Q: The target is a metal-sulfur cluster assembly factor from Chloroflexota, or possibly one domain of it, and the binder is an antibody Fv.

Target sequence: MDENQGATTFQGGGTAMTRQAADQNSLREAILARLATVIDPETGVNVVRMRLIEELTVDEKGMASYKFHPSSPLCPMAVSLALSIRQTVAEVEGVTGQEIEVVGYIKADELNNILREVVE

Starting Fv: VH: QVQLVQSGAEVKKPGASVKVSCKAFGYTFTDSNIHWVRQAPGQGLEWVGWINPDIGLTNYAQKFQGRVTMTRDTSISTAYMELSRLRSDDTAVYYCARRSYDRPLLGIWGQGTMVTVSS VL: DIQMTQSPSSVSASVGDRVTIACRASESIYFDLNWYQQRPGKAPQLLIYAADELQSGVPSRFSGSGSGTDFTLTINSLQPEDFATYYCQQSFSTPLTFGGGTKLEIK

Predicted structure:
Amino acid sequence: MDENQGATTFQGGGTAMTRQAADQNSLREAILARLATVIDPETGVNVVRMRLIEELTVDEKGMASYKFHPSSPLCPMAVSLALSIRQTVAEVEGVTGQEIEVVGYIKADELNNILREVVE
Amino acid sequence: QVQLVQSGAEVKKPGASVKVSCKAFGYTFTDSNIHWVRQAPGQGLEWVGWINPDIGLTNYAQKFQGRVTMTRDTSISTAYMELSRLRSDDTAVYYCARRSYDRPLLGIWGQGTMVTVSS
Amino acid sequence: DIQMTQSPSSVSASVGDRVTIACRASESIYFDLNWYQQRPGKAPQLLIYAADELQSGVPSRFSGSGSGTDFTLTINSLQPEDFATYYCQQSFSTPLTFGGGTKLEIK
């Protein structure tokens, strides 16, 4: 019972988890691809290449979870960049929600509060 | 001792160009953007633009687009700002300043370069 | 472009006074507001960044407050060396823009 190709990768217990993991990885790659279009205006380099996005995961419901780590704890553009990142992730097809955590920034608590409030 | 040292004062006629230099000491020149800010006599501060010295990427205030050129020579840790088609209201002190990972904004300033445009 | 409006344009005060300077942004800049001091004949010096964070070496009599569009610089117990011009500046988006300045003069 080892030639269960499509159905095993689709619906079997362990294979269902494997297919969901593959779907989650595909959405994760789509998120990274879109974030590669977000450019830090000071460097001219995209936020993925600069490694400002850390620990990106996507759950089975399409909820994205990640950290935004500005290149400096005193980064003056951190607010506008974080808002752009959040908007870009929200626009990726299949993303149903997101949790962004700002880390390594002197105003991380304040920026995290802003990111929660900018639901409107 | 981190510092920025600028070239000396310039007197120019309308229609000419001026090129101001800003030499960096005491840090790795390519690690921090160089900003240019000017101040007309008795007036406030006006941002001209910045240059990323590592890759040469520039960002200019729209007011100066087409007249300003920012460059650098990494071999001598020097940034330049050239302003063309000078007019009398370009008379100002021109400052270079830097941002770094240790200082969030313009925490290190050059001494300023007076550019006088008069006929 | 984000326009920064400072008030007052000048203020006369005595040593020991408490002085406040207002800065208003034309749109929300959240907390991306910086304050500079410029003494006559000198380059500007950073005092406060991110609205309320004191730059290293700045005396504690200086403080900043505000968020969004309305910001305040406060100098408690004014000293002789504080007679200077003060500028706010937004760093939320380019072009970076300064307020018109507030000249603090001795009464």

Where is the site?

A: It spans target loops around Glu42, Ser71 to Met77 and Tyr105 to Lys107, plus helical residues including Val79, Leu83 and Ile114. Numbering is sequential along each chain, with no antibody scheme. All structures and binding effects here are computed predictions, not measurements.

Q: With the starting Fv as the template, what does heavy Arg99→Tyr do?

A: Predicted binding is about the same, so the template stays. In CDR-H3, arginine forms a salt bridge with target Glu42 and rests against Pro76, while tyrosine only grazes Pro76. The charge pair appears dispensable.

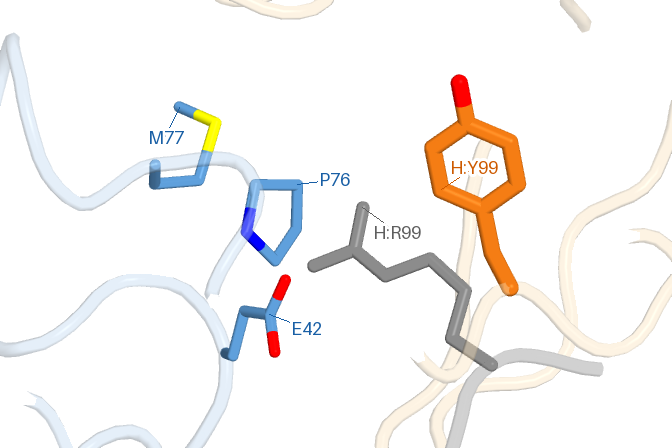
Heavy Arg99→Tyr, old side chain gray and new orange, with target Glu42, Pro76 and Met77 in blue. Throughout, dashed lines are the polar contacts of just the one model drawn; the description keeps to bonds found in a majority of the models.

Q: What about light Phe31→Leu with light Phe92→Met?

A: The pair is predicted to weaken binding greatly. Light Phe31, in CDR-L1, nestles among target Val79, Tyr105, Lys107, Glu110, Leu111 and Ile114. Light Phe92, in CDR-L3, covers target Val79, Ser80 and Leu83. Flat rings may suit these surfaces better, but the new design cannot be placed reliably, so its contacts are unknown.

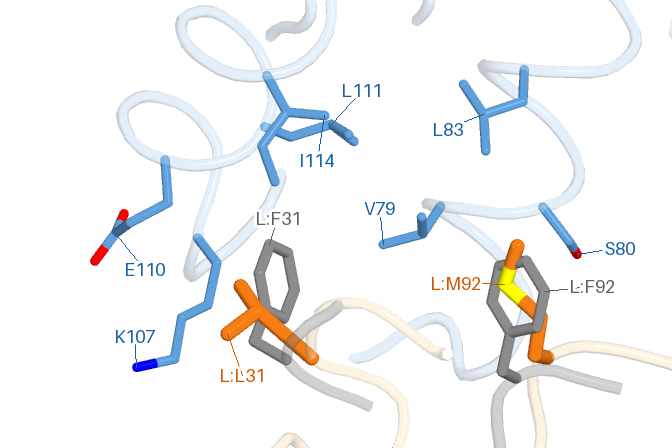
Light Phe31→Leu and Phe92→Met near target Val79, Leu83 and Ile114.

Q: And heavy Arg99→Gln with light Ser91→Thr?

A: The modelled interaction gets stronger, and this design becomes the template. Glutamine trades the salt bridge for a hydrogen bond to target Glu42 and still meets Pro76. Light residue 91 brushes target Pro76 and Met77 either way, while heavy Ile55 gains contact with target Thr43. Neither replacement can be credited alone.

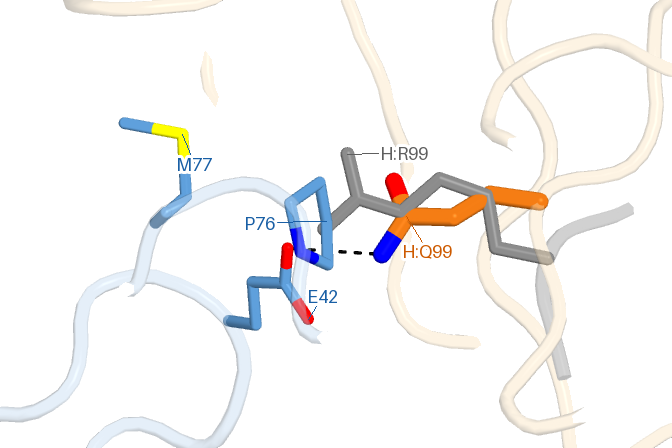
Heavy Arg99→Gln beside target Glu42, Pro76 and Met77.

Q: How does heavy Trp50→Asn fare?

A: It is expected to hurt badly. The CDR-H2 tryptophan lies against target Glu42 and Met77, whereas asparagine makes no lasting contact, probably because it is too small to span the gap.

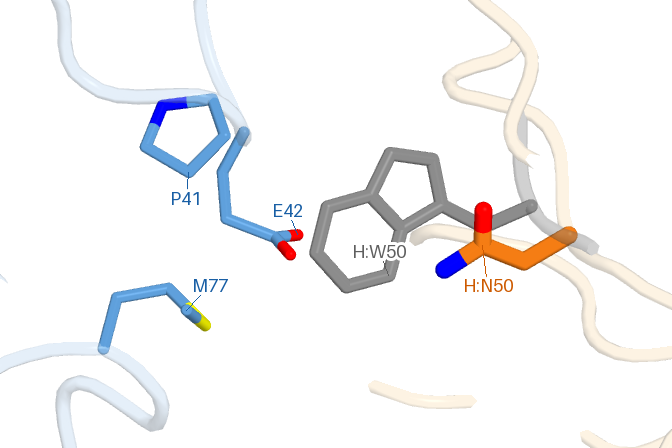
Heavy Trp50→Asn with target Pro41, Glu42 and Met77.

Q: What happens with heavy Gln99→Ile?

A: Modelled binding hardly shifts, and glutamine stays. Isoleucine gives up both the hydrogen bond to target Glu42 and the contact with Pro76, suggesting that neither is essential.

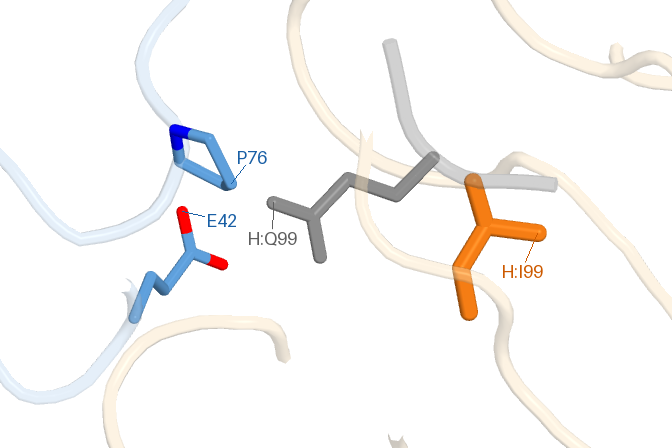
Heavy Gln99→Ile near target Glu42 and Pro76.

Q: And light Phe31→Ile?

A: The modelled interaction gets much weaker. Phenylalanine fits between target Val79 and the stretch from Tyr105 to Ile114, but with isoleucine no dependable arrangement emerges. Since this replacement comes alone, it suggests that being hydrophobic is not enough here and that the ring's size or shape matters.

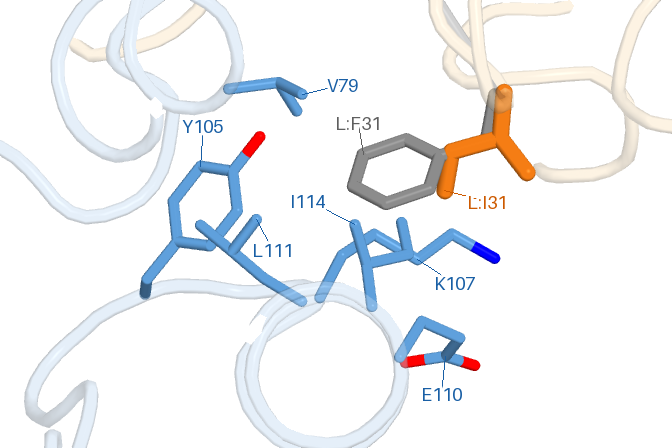
Light Phe31→Ile, overlaid on the template's pose, among target Val79, Tyr105, Leu111 and Ile114.

Q: What of heavy Asn33→Ile with heavy Arg103→Glu?

A: Together they are predicted to strengthen binding, and both enter the template. Before and after, heavy residue 33 only skims target Glu42, and heavy residue 103 skims target Leu74. These contacts do not explain the gain.

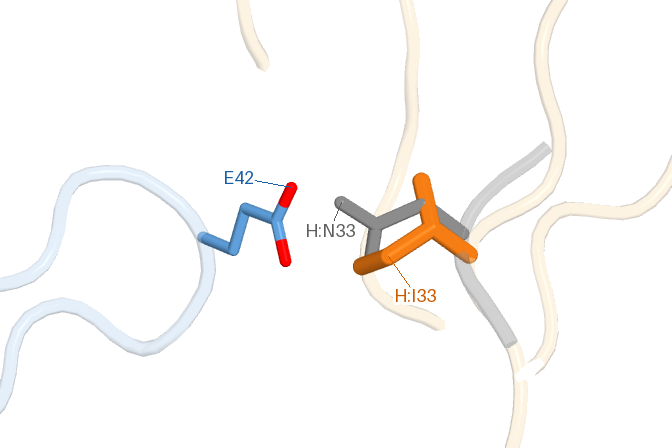
Heavy Asn33→Ile beside target Glu42.

Q: What does light Asp32→Val do?

A: It is expected to make little difference and is not kept. Both side chains lean on target Val79, although light Phe31 loses touch with target Leu111. A negative charge seems unnecessary at this CDR-L1 position.

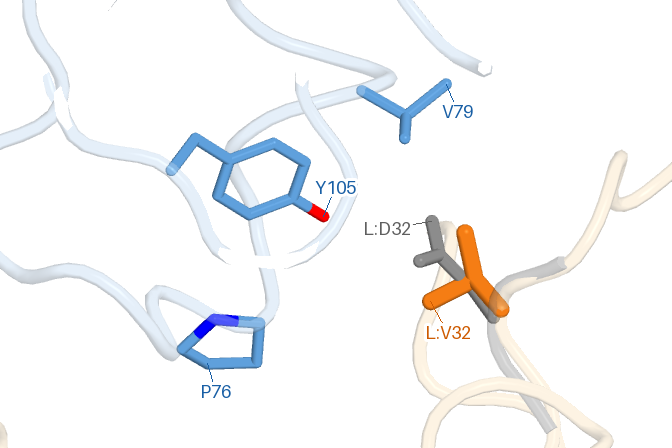
Light Asp32→Val with target Pro76, Val79 and Tyr105.

Q: How about heavy Trp50→Met with light Phe92→Val?

A: Predicted binding weakens sharply. Methionine fails to hold the tryptophan's contacts with target Pro41, Glu42 and Met77. Valine just reaches target Val79 and Ser80, losing Leu83 and the backbone hydrogen bond to Ser80. Elsewhere, the heavy chain gains contacts at target Glu42 but loses some at Thr43 and Pro76. Removing two broad rings is the likely cost, though their shares are unclear.

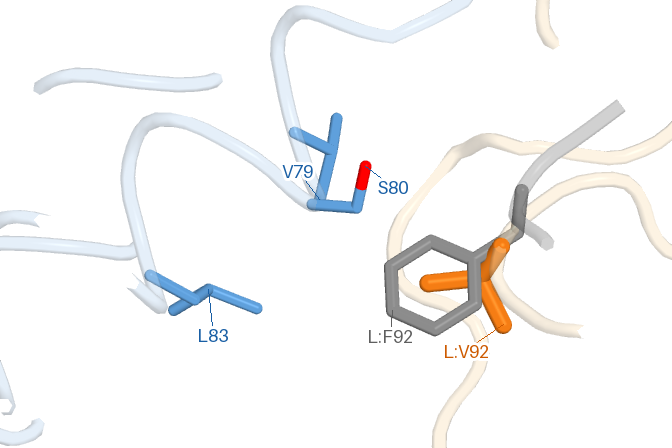
Light Phe92→Val near target Val79, Ser80 and Leu83.

Q: And heavy Glu103→Asp with light Asp32→Glu?

A: The modelled interaction stays about level, leaving the template unchanged. Heavy residue 103 remains at the fringe of target Leu74. The longer light Glu32 hydrogen-bonds to the backbone of target Met77, Ala78 and Val79, and new contacts appear elsewhere with target Pro73 and Met77. The cost of stripping water from a carboxylate may offset those bonds.

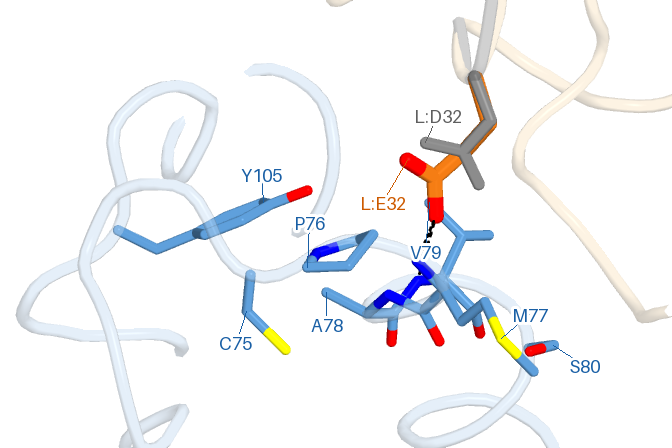
Light Asp32→Glu alongside target Met77, Ala78 and Val79.

Q: What follows from heavy Tyr101→Asn?

A: No real change in binding is predicted, and tyrosine stays. Either residue touches target Ser72 and hydrogen-bonds to it through the CDR-H3 backbone, which presumably needs no ring.

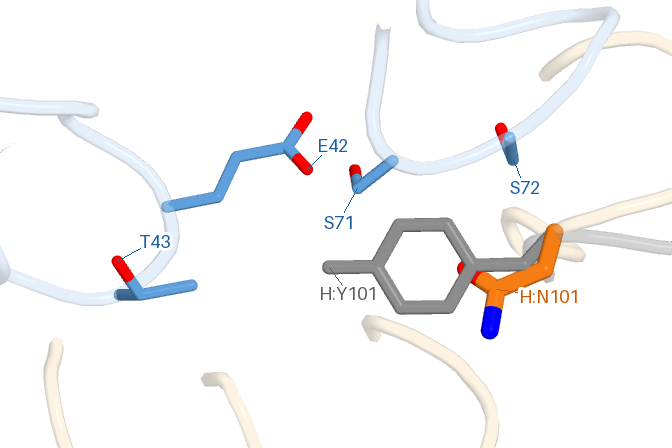
Heavy Tyr101→Asn near target Ser71 and Ser72.

Q: What about heavy Leu57→Gln with light Tyr49→Ser?

A: This pair is expected to hurt severely. Glutamine keeps leucine's contact with target Thr43 and adds Gly44. Light Tyr49, a framework residue, covers target Leu74 and Ile106, and serine holds neither. Heavy Gln99 also loses its hydrogen bond to target Glu42. Uncovering the hydrophobic pair is a plausible cause, but no design isolates it.

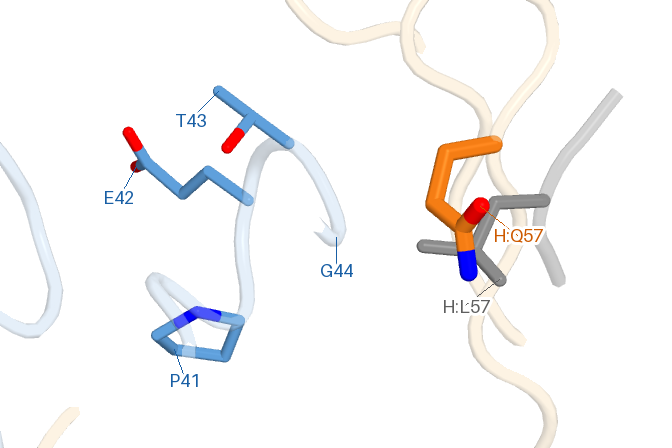
Heavy Leu57→Gln beside target Thr43 and Gly44.

Q: And heavy Ser100→Gly?

A: It is expected to help, and joins the template. Neither residue makes a stable contact with the target, so contacts offer no explanation. Glycine may let CDR-H3 adopt a more favorable backbone shape.

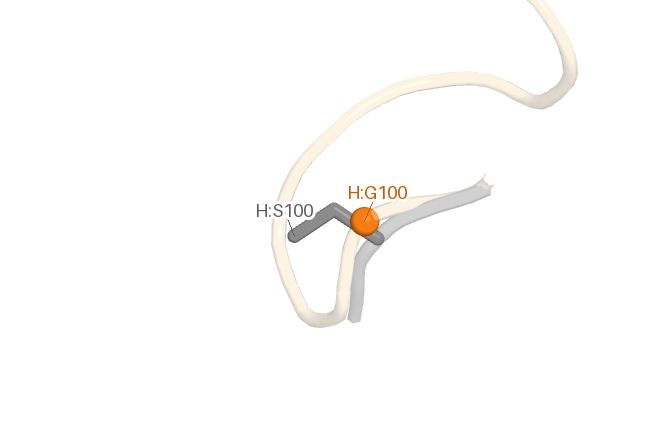
Heavy Ser100→Gly, with no target residue near enough to show.

Q: How do heavy Pro104→Phe and light Tyr30→Trp fare?

A: They are predicted to weaken binding greatly. Tryptophan retains tyrosine's contacts with target Val79, Leu83 and Ile114, while phenylalanine loses proline's contact with target Leu74. Proline's rigidity may support CDR-H3, though the bulkier tryptophan could also be responsible.

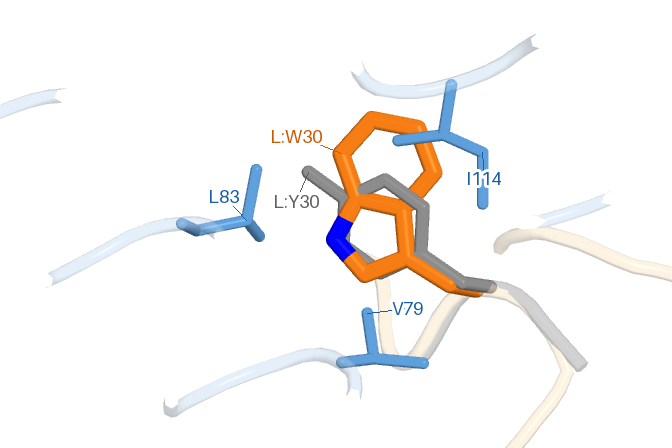
Light Tyr30→Trp with target Val79, Leu83 and Ile114.

Q: What of heavy Tyr101→Met with heavy Asp102→Ile?

A: The modelled interaction gets weaker. Methionine still touches target Ser72 but lacks the hydrogen bonds to Ser71 and Ser72 and the contact with Pro73. Heavy residue 102 stays peripheral, and heavy Pro104 leaves target Leu74. Since asparagine is tolerated at heavy 101 in an earlier template, a shifted loop may matter more than the missing ring.

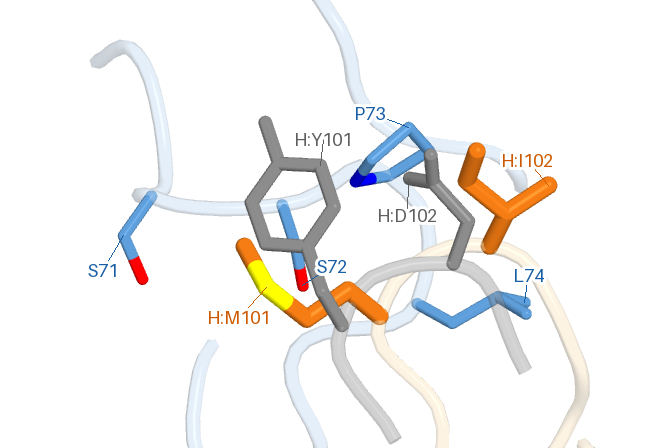
Heavy Tyr101→Met and Asp102→Ile along target Ser71 to Leu74.

Q: And light Tyr30→Leu with light Ala50→Thr?

A: The combination is expected to hurt. Leucine keeps target Val79 and Ile114 but no longer reaches Leu83. In CDR-L2, threonine hydrogen-bonds to target Lys107, which alanine simply rests against. The new bonds may not repay the lost hydrophobic cover, but the two effects cannot be separated.

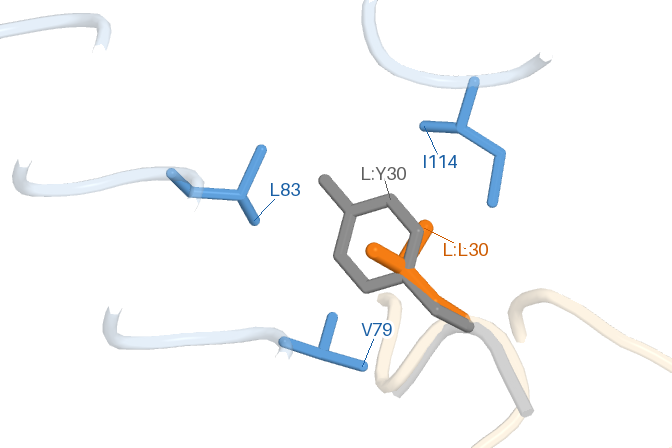
Light Tyr30→Leu near target Val79, Leu83 and Ile114.

Q: Which design comes out best overall?

A: The one carrying heavy Asn33→Ile, Arg99→Gln, Ser100→Gly and Arg103→Glu, with light Ser91→Thr. Its predicted binding is much stronger than the starting Fv's.

Its sequence: VH: QVQLVQSGAEVKKPGASVKVSCKAFGYTFTDSIIHWVRQAPGQGLEWVGWINPDIGLTNYAQKFQGRVTMTRDTSISTAYMELSRLRSDDTAVYYCARQGYDEPLLGIWGQGTMVTVSS VL: DIQMTQSPSSVSASVGDRVTIACRASESIYFDLNWYQQRPGKAPQLLIYAADELQSGVPSRFSGSGSGTDFTLTINSLQPEDFATYYCQQTFSTPLTFGGGTKLEIK

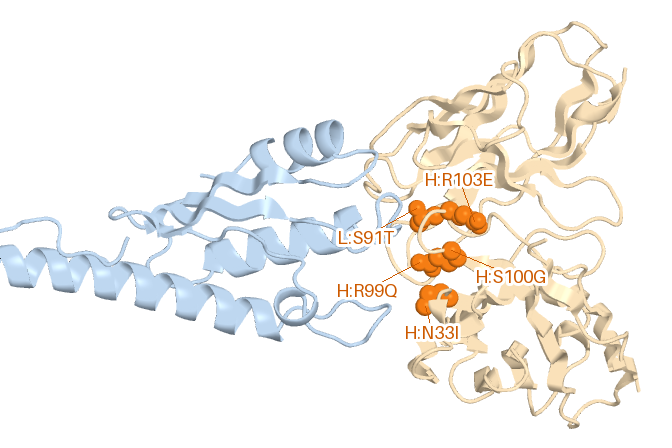
The final complex, target pale blue and binder pale orange, with side chains that differ from the start as orange spheres.

Q: What does this target want from a binder?

A: The predictions favor aromatic cover, most clearly light Phe31 between target Val79 and Ile114, and heavy Trp50 against target Pro41 and Glu42. Paired replacements also argue, less firmly, for keeping light Tyr30 and Phe92 over target Val79 and Leu83, and light Tyr49 and heavy Pro104 at target Leu74. Acidic light Asp52 and Glu53 form salt bridges with target Lys107, though no design tests them.

In CDR-H3, the models favor glycine at heavy 100 and a backbone that hydrogen-bonds to target Ser72. Heavy Gln99 with light Thr91, and heavy Ile33 with heavy Glu103, are favored as pairs, while heavy 99 and light 32 accept varied chemistry. The predictions advise against shrinking the rings at light 31 and heavy 50, and against assuming that extra hydrogen bonds make a better design.